# Side-chain variants of a minibinder against human C11orf68

The binder covers a surface of human UPF0696 protein C11orf68 where an exposed β-strand near the C-terminus lies beside a helix and a loop bearing charged residues. In the starting design, strand 3 of the 82-residue minibinder pairs with that target strand through backbone hydrogen bonds, while helix 2 rests alongside. All structures and effects on binding described here are computed, not measured.

Target sequence: EDGFTAEHLAAEAMAADMDPWLVFDARTTPATELDAWLAKYPPSQVTRYGDPGSPNSEPVGWIAVYGQGYSPNSGDVQGLQAAWEALQTSGRPITPGTLRQLAITHHVLSGKWLMHLAPGFKLDHAWAGIARAVVEGQLQVAKVSPRAKEGGRQVICVYTDDFTDRLGVLEADSAIRAAGIKCLLTYKPDVYTYLGIYRANRWHLCPTLYESRFQLGGSARGSRVLDRANNVELT

Starting binder sequence: SETIEVTVTEETSPEEVAEEIVKALEEGAEKVRLTAYGREAIQRADDAIIIVAKRLGYRLTATIEKRTEDGKTKTIYTISLE

Computed backbone of the complex, before any changes:
């Protein structure tokens, strides 16, 4: 059952990645067009498979905004995956430090803050705030899932360039909070995703490095960020 | 208020820095400030903080900031118990 669930989720993620994306690319599109684009494609109304009455007639895997400074660089993913396979058969311990070193060696350093919101005004408002922050340069890249047929929560992913740069990750959290977002955020490095390592994994690795909780009056950043694996609060 | 200053370099042992931090906190320092220049020193400071947190068994609070002085950029960690 857990193996079926993980396999099913991996297949859905791969299909979404390969389907068309709706993209606002600030590198080629004037910032003055953003509001019209957001009004045309609210994530609570863009459907995964192009349902009747939705703004899209074709499947949409993701809705994304690319900032002016966005430079796609996923690193050496193939080398990472090969090294991972070799490591699994080597008998050496597999630890969070092992994954960090693999990511550094193969330059797969991106990661993302995640938030989960139900379809509706709150999701669309949060997405609009994030999209504006990306176009204005406070954030680099973000994407949001389209509405699923069954109507579950949708996810907004806000990317950072380097999960080993803790200050950069914290600065992204601050920019998210400045956009008015008060929900729980979790941070996951992309290396775990590329290697198919999810919460239920045989190595007992935790793909969530940080949790951010909104907090007024107690923190300079407007949130409390916890490194749960190491029991360190970052402010 | 007592703040103990530690400079972390690319040659610094994270274990030795961690011992220095633990000693300072046990001797009553309110805060320990680490200064690191460059990626390798930053990594060693990060490692030291993790060692301290594990050894003490208490949640450690770290404030991380970046400052540029005289054209050089440094990362400053301010560590306290909380």
């Amino acid at each position: 059952e857990d193996g079926f669930t993980a396999e099913h989720l991996a297949a859905e993620a791969m299909a979404a990645d390969m389907d068309p994306w709706l993209v606002f690319d600030a590198r080629t599109t004037p910032a003055t067009e953003l509001d019209a684009w957001l009004a045309k494609y609210p994530p609570s109304q863009v459907t995964r498979y192009g349902d009747p009455g939705s703004p899209n007639s074709e499947p949409v895997g993701w809705i994304a905004v690319y900032g002016q400074g966005y430079s796609p660089n996923s690193g050496d993913v193939q080398g990472l995956q090969a090294a991972w396979e070799a490591l699994q058969t080597s008998g050496r311990p597999i630890t969070p430090g092992t994954l960090r070193q693999l990511a550094i060696t193969h330059h797969v350093l991106s990661g993302k803050w995640l938030m989960h919101l139900a379809p509706g005004f709150k999701l669309d408002h949060a997405w609009a705030g994030i999209a504006r922050a990306v176009v204005e340069g406070q954030l680099q890249v973000a994407k949001v899932s389209p509405r699923a047929k069954e109507g579950g929560r949708q996810v907004i992913c806000v990317y950072t360039d380097d999960f080993t740069d803790r200050l950069g990750v914290l600065e992204a959290d601050s920019a998210i909070r400045a956009a008015g977002i008060k929900c729980l955020l979790t941070y996951k490095p992309d290396v775990y995703t590329y290697l198919g390592i999810y919460r239920a994994n045989r190595w007992h690795l935790c793909p969530t490095l940080y949790e951010s909780r909104f907090q007024l009056g107690g923190s300079a950043r407007g949130s409390r960020v916890l490194d749960r694996a190491n029991n360190v609060e970052l402010t | 208020s007592e703040t103990i200053e530690v400079t972390v370099t690319e040659e610094t042992s994270p274990e030795e820095v961690a011992e220095e931090i633990v000693k300072a906190l046990e001797e009553g320092a309110e805060k320990v400030r680490l200064t690191a220049y460059g990626r390798e020193a930053i990594q060693r400071a990060d490692d030291a903080i993790i060692i301290v947190a594990k050894r003490l068994g208490y949640r450690l609070t770290a404030t991380i900031e970046k400052r540029t002085e005289d054209g050089k950029t440094k990362t400053i960690y301010t560590i306290s118990l909380e």

Each mutant is made from the current lead, the best binder so far, and compared with it.

## 1. L60Q+A62L

Binder Leu60 and Ala62, both in strand 3, form backbone hydrogen bonds with the target, Leu60 to Asn231 and Glu233, and Ala62 to Glu233 and Thr235. The double mutant is predicted to weaken binding greatly and is discarded. No reliable binding mode emerges. Added polarity at 60 or bulk at 62 may disturb the strand pairing, but their effects cannot be separated.

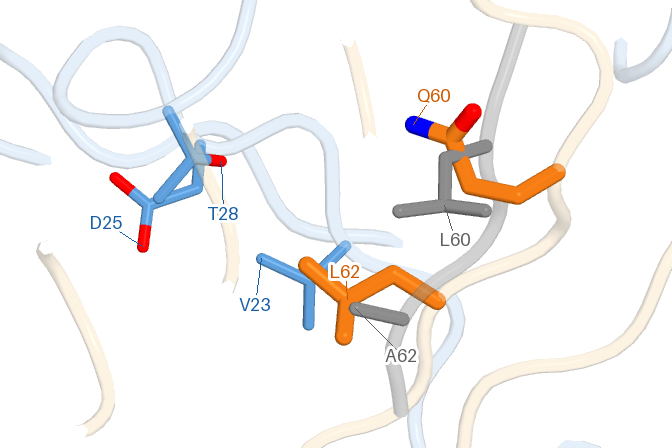
L60Q+A62L, with the earlier binder superposed on the mutant pose, showing old side chains in gray, new ones in orange and target Val23, Asp25 and Thr28 in blue. Only one of the repeated predictions is pictured each time, with dashes for its possible hydrogen bonds; a bond that most other predictions lack is treated as absent in the text.

## 2. L60D+I64N

Binder Leu60 pairs with target Asn231 and Glu233, while Ile64, further along strand 3, makes a backbone hydrogen bond to target Arg221. Predicted affinity is far lower, so the starting design remains the lead. The mutant cannot be placed with confidence. Losing hydrophobic side chains plausibly destabilizes the strand, though neither mutation can be blamed individually.

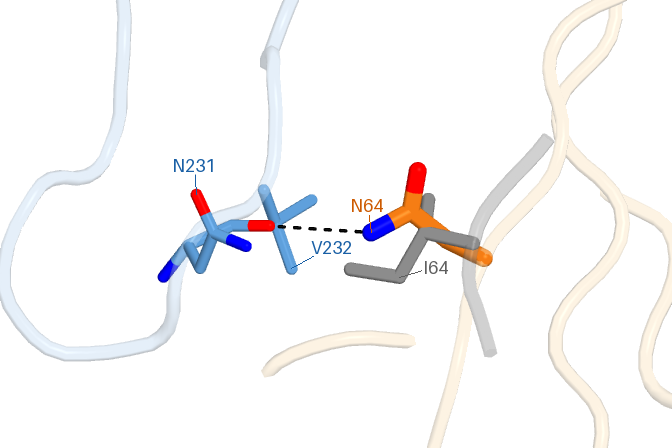
I64N with target Asn231 and Val232.

## 3. D46W+L60I

Asp46 in binder helix 2 lies against target Arg166, and binder Leu60 takes part in the strand pairing. This mutant outperforms the start in silico, and both mutations are carried forward.

Trp46 retains the Arg166 contact and reaches target Leu170 and Leu234, while Ile60 preserves the backbone bonds. The binder shifts: its Arg39 exchanges a salt bridge with target Asp162 for bridges with Asp165 and Glu171, and its Arg59 moves away from the like-charged target Arg224. Covering the leucines with an indole ring is a likely benefit, but Ile60 may also contribute.

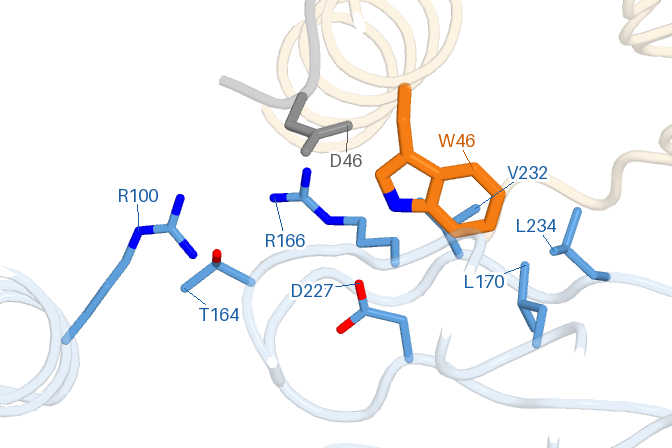
D46W among target residues including Arg166, Leu170, Val232 and Leu234.

## 4. K66R

Lys66, in binder strand 3, has no persistent target contact in the current lead. The predicted effect of arginine is strongly negative, and lysine is retained. Although the charge is conserved, the complex has no dependable geometry. The contacts do not explain this result.

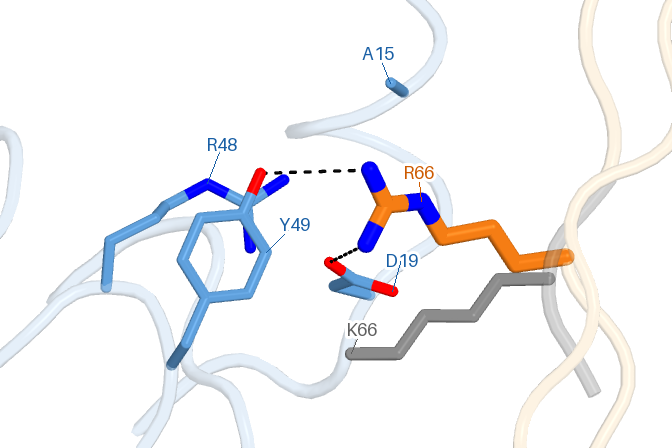
K66R with target Ala15, Asp19, Arg48 and Tyr49.

## 5. D47E

Asp47 in binder helix 2 forms a salt bridge with target Arg166. The mutant underperforms badly in silico and is set aside. Its position on the target is uncertain. One possibility is that the extra methylene misplaces the carboxylate, so that reach matters here as well as charge.

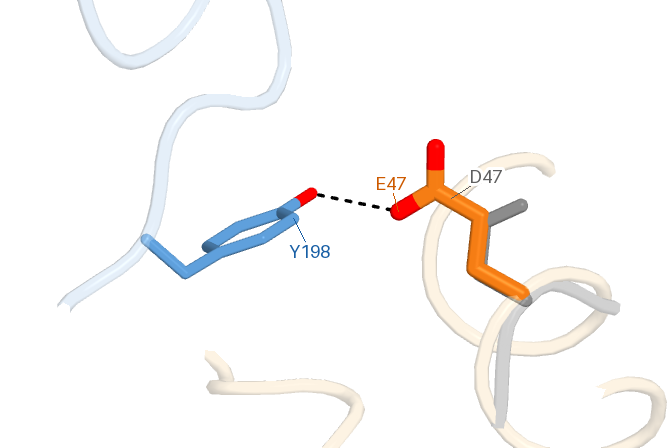
D47E with target Tyr198.

## 6. K66M

Methionine replaces binder Lys66, which still lacks a steady partner on the target. Predicted affinity falls sharply, leaving the lead unchanged. No trustworthy pose is obtained. Methionine has similar length without the charge, but charge loss alone cannot account for both this result and that of arginine.

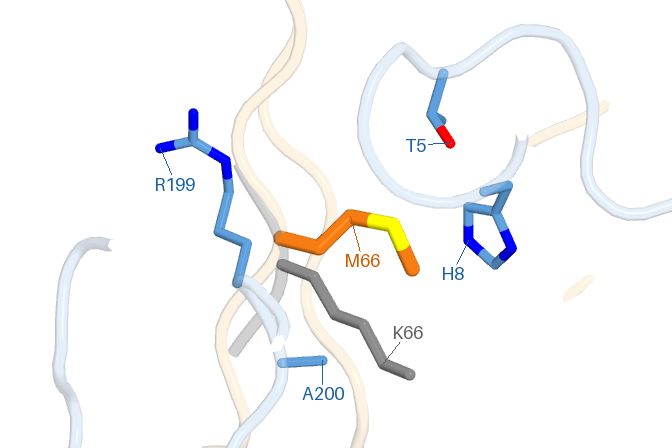
K66M with target Thr5, His8, Arg199 and Ala200.

## 7. Q43N

Gln43 in binder helix 2 touches target Asp165 and hydrogen-bonds to it. Shortening it to asparagine leaves predicted binding essentially unchanged, and the mutation is not adopted. Asn43 keeps that bond and adds others to the backbone of target Arg166 and Leu167, while binder Trp46 trades target Leu170 for Val232. The gains and losses may roughly cancel.

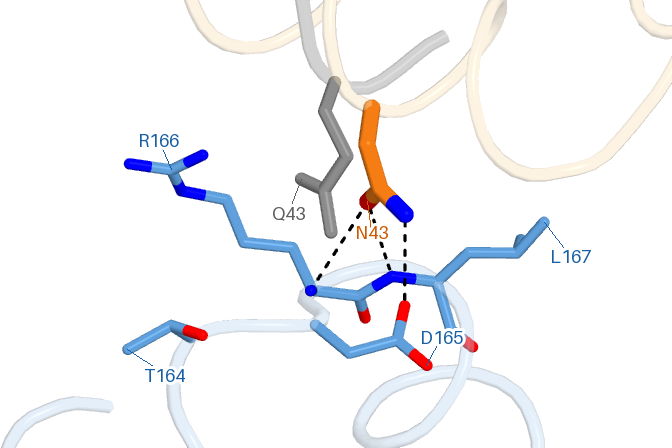
Q43N with target Thr164, Asp165, Arg166 and Leu167.

## 8. Q43E

Binder Gln43, hydrogen-bonded to target Asp165, is replaced by its acidic counterpart. The mutation is predicted to strengthen binding greatly, and this mutant becomes the current lead.

Glu43 forms salt bridges with target Arg100 and Arg166 and rests against Thr164. The pose shifts, returning binder Arg39 to target Asp162 and Thr164 and bringing it against Ile104. A carboxylate probably complements the neighboring arginines in a way that the neutral amides of glutamine and asparagine cannot.

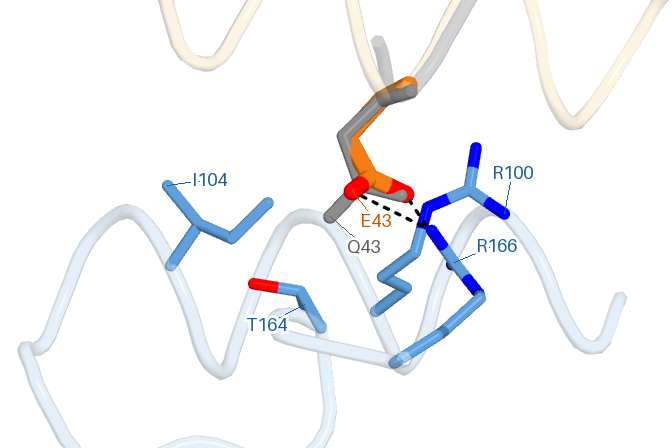
Q43E with target Arg100, Ile104, Thr164 and Arg166.

## 9. A62T

Binder Ala62 engages target Glu233 and Thr235 through its backbone. Threonine has a large negative predicted effect and is rejected. The strand pairing survives, but binder Arg39 loses target Ile104 and Thr164 while gaining Asp165, and binder Glu43 no longer packs against target Arg100. The hydroxyl may be poorly accommodated near the nonpolar target Val232, with consequences that extend to helix 2.

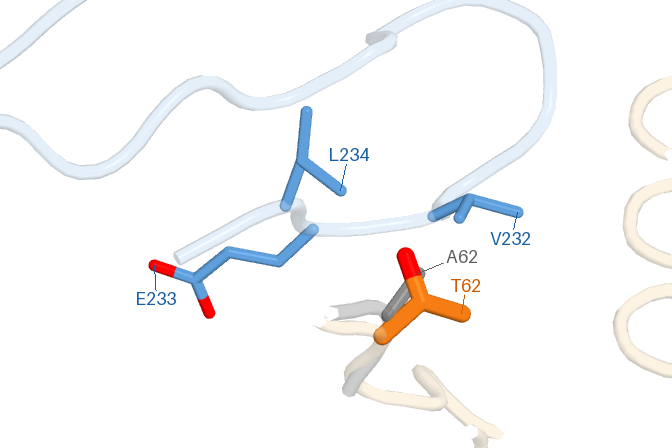
A62T with target Val232, Glu233 and Leu234.

## 10. E43F

Binder Glu43 bridges target Arg100 and Arg166 and contacts Thr164. With phenylalanine, predicted affinity is much lower, so glutamate stays. No well-defined complex results. An aromatic ring cannot form the salt bridges, and its bulk probably fits this polar site poorly.

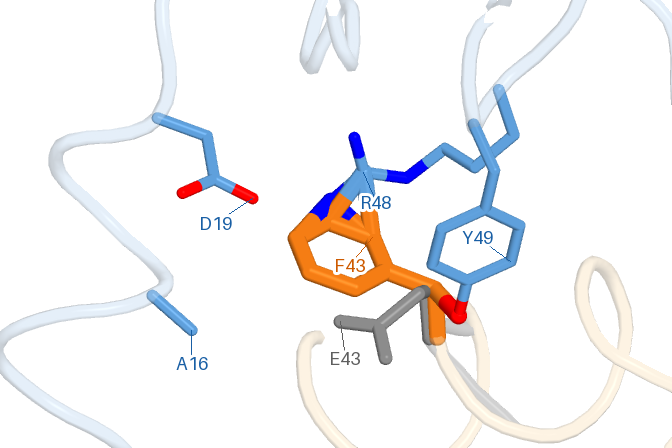
E43F with target Ala16, Asp19, Arg48 and Tyr49.

## 11. A62V

Valine replaces binder Ala62, whose backbone pairs with target Glu233 and Thr235. The predicted effect is positive, and the mutant takes over as the lead.

Val62 maintains the pairing and adds packing against target Val232, which binder Ile49 ceases to touch. Valine and threonine are nearly the same shape, so their opposite outcomes suggest that this site accepts a small branched side chain provided it is nonpolar.

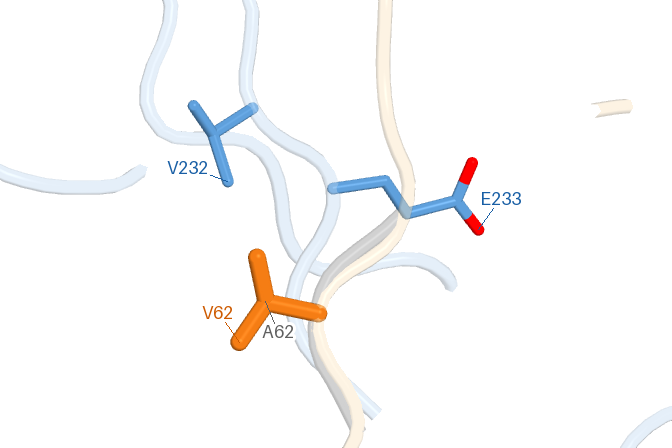
A62V with target Val232 and Glu233.

## 12. I64L

In the current lead, binder Ile64 nestles against target Arg166, Leu167, Leu170 and Leu234, and its backbone pairs with Thr235. Leucine is predicted to weaken binding and is not kept. Leu64 has the same partners, although binder Glu43 loses contact with target Thr164. The local contacts offer no clear explanation, but the preference of β-branched residues for strands may favor isoleucine.

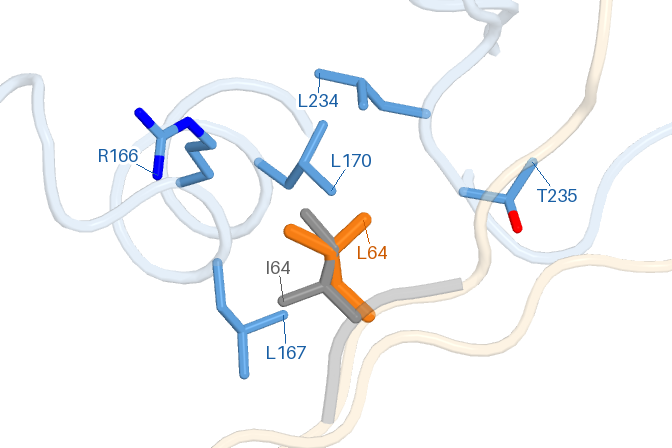
I64L with target Arg166, Leu167, Leu170, Leu234 and Thr235.

## 13. R39Q

Arg39 in binder helix 2 touches target Ile104, hydrogen-bonds to Thr164 and forms a salt bridge with Asp162. The mutant performs about as well as the lead in silico, and arginine is retained. Gln39 loses the salt bridge but keeps the other contacts, while binder Lys54 gains hydrogen bonds to target Ala229 and Asn230. The bridge therefore appears either dispensable or compensated.

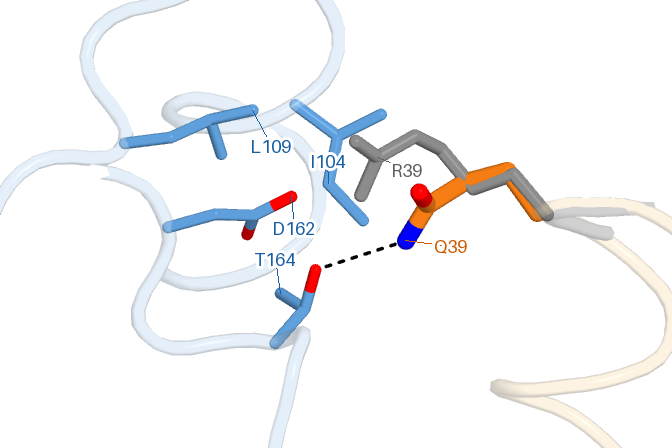
R39Q with target Ile104, Leu109, Asp162 and Thr164.

## 14. K66Y

Binder Lys66 now forms a salt bridge with target Asp165 and lies against Leu167. Tyrosine lowers predicted affinity substantially, and the lead stands. The mutant has no convincing placement. Losing the bridge may contribute, but arginine and methionine were also unfavorable when it was absent, so the preference for lysine remains partly unexplained.

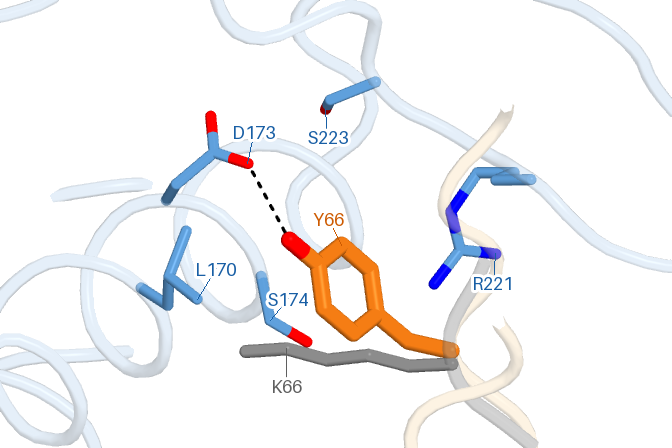
K66Y with target Leu170, Asp173, Ser174, Arg221 and Ser223.

## Final design and target preferences

The best design overall is mutant 11, carrying Q43E+D46W+L60I+A62V. Its predicted affinity is far higher than that of the start, and its interface is modelled with confidence.

Final binder sequence: SETIEVTVTEETSPEEVAEEIVKALEEGAEKVRLTAYGREAIERAWDAIIIVAKRLGYRITVTIEKRTEDGKTKTIYTISLE

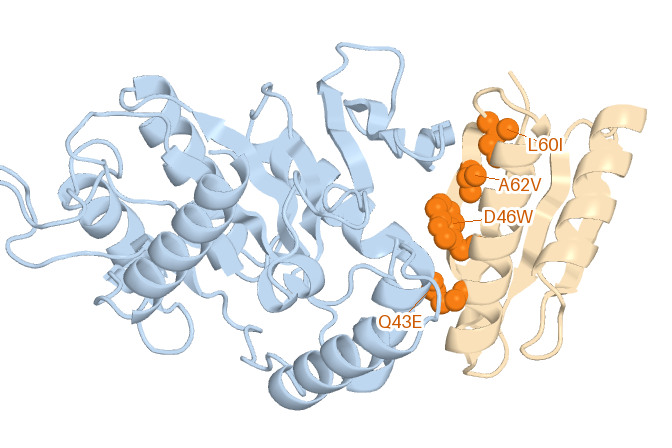
The final complex, with the target in pale blue, the binder in pale orange and side chains that differ from the start as orange spheres.

The predictions favor a binder strand that pairs with target Asn231, Glu233 and Thr235 and presents nonpolar, β-branched side chains. Binder Ile60 and Val62 cover target Val232, while binder Ile64 meets target Leu167, Leu170 and Leu234. Threonine at 62 and leucine at 64 are disfavored, as are the double mutants that introduce polar residues into this strand.

On binder helix 2, the predictions favor acidic residues facing target Arg100 and Arg166, specifically glutamate at 43 and aspartate at 47. Tryptophan at 46, assessed only together with Ile60, supplies a broad surface against target Arg166 and Leu234. Position 39 accepts arginine or glutamine, both able to hydrogen-bond to target Thr164. Predicted binding is best preserved by avoiding phenylalanine at 43, the longer acid at 47, and arginine, methionine or tyrosine in place of binder Lys66.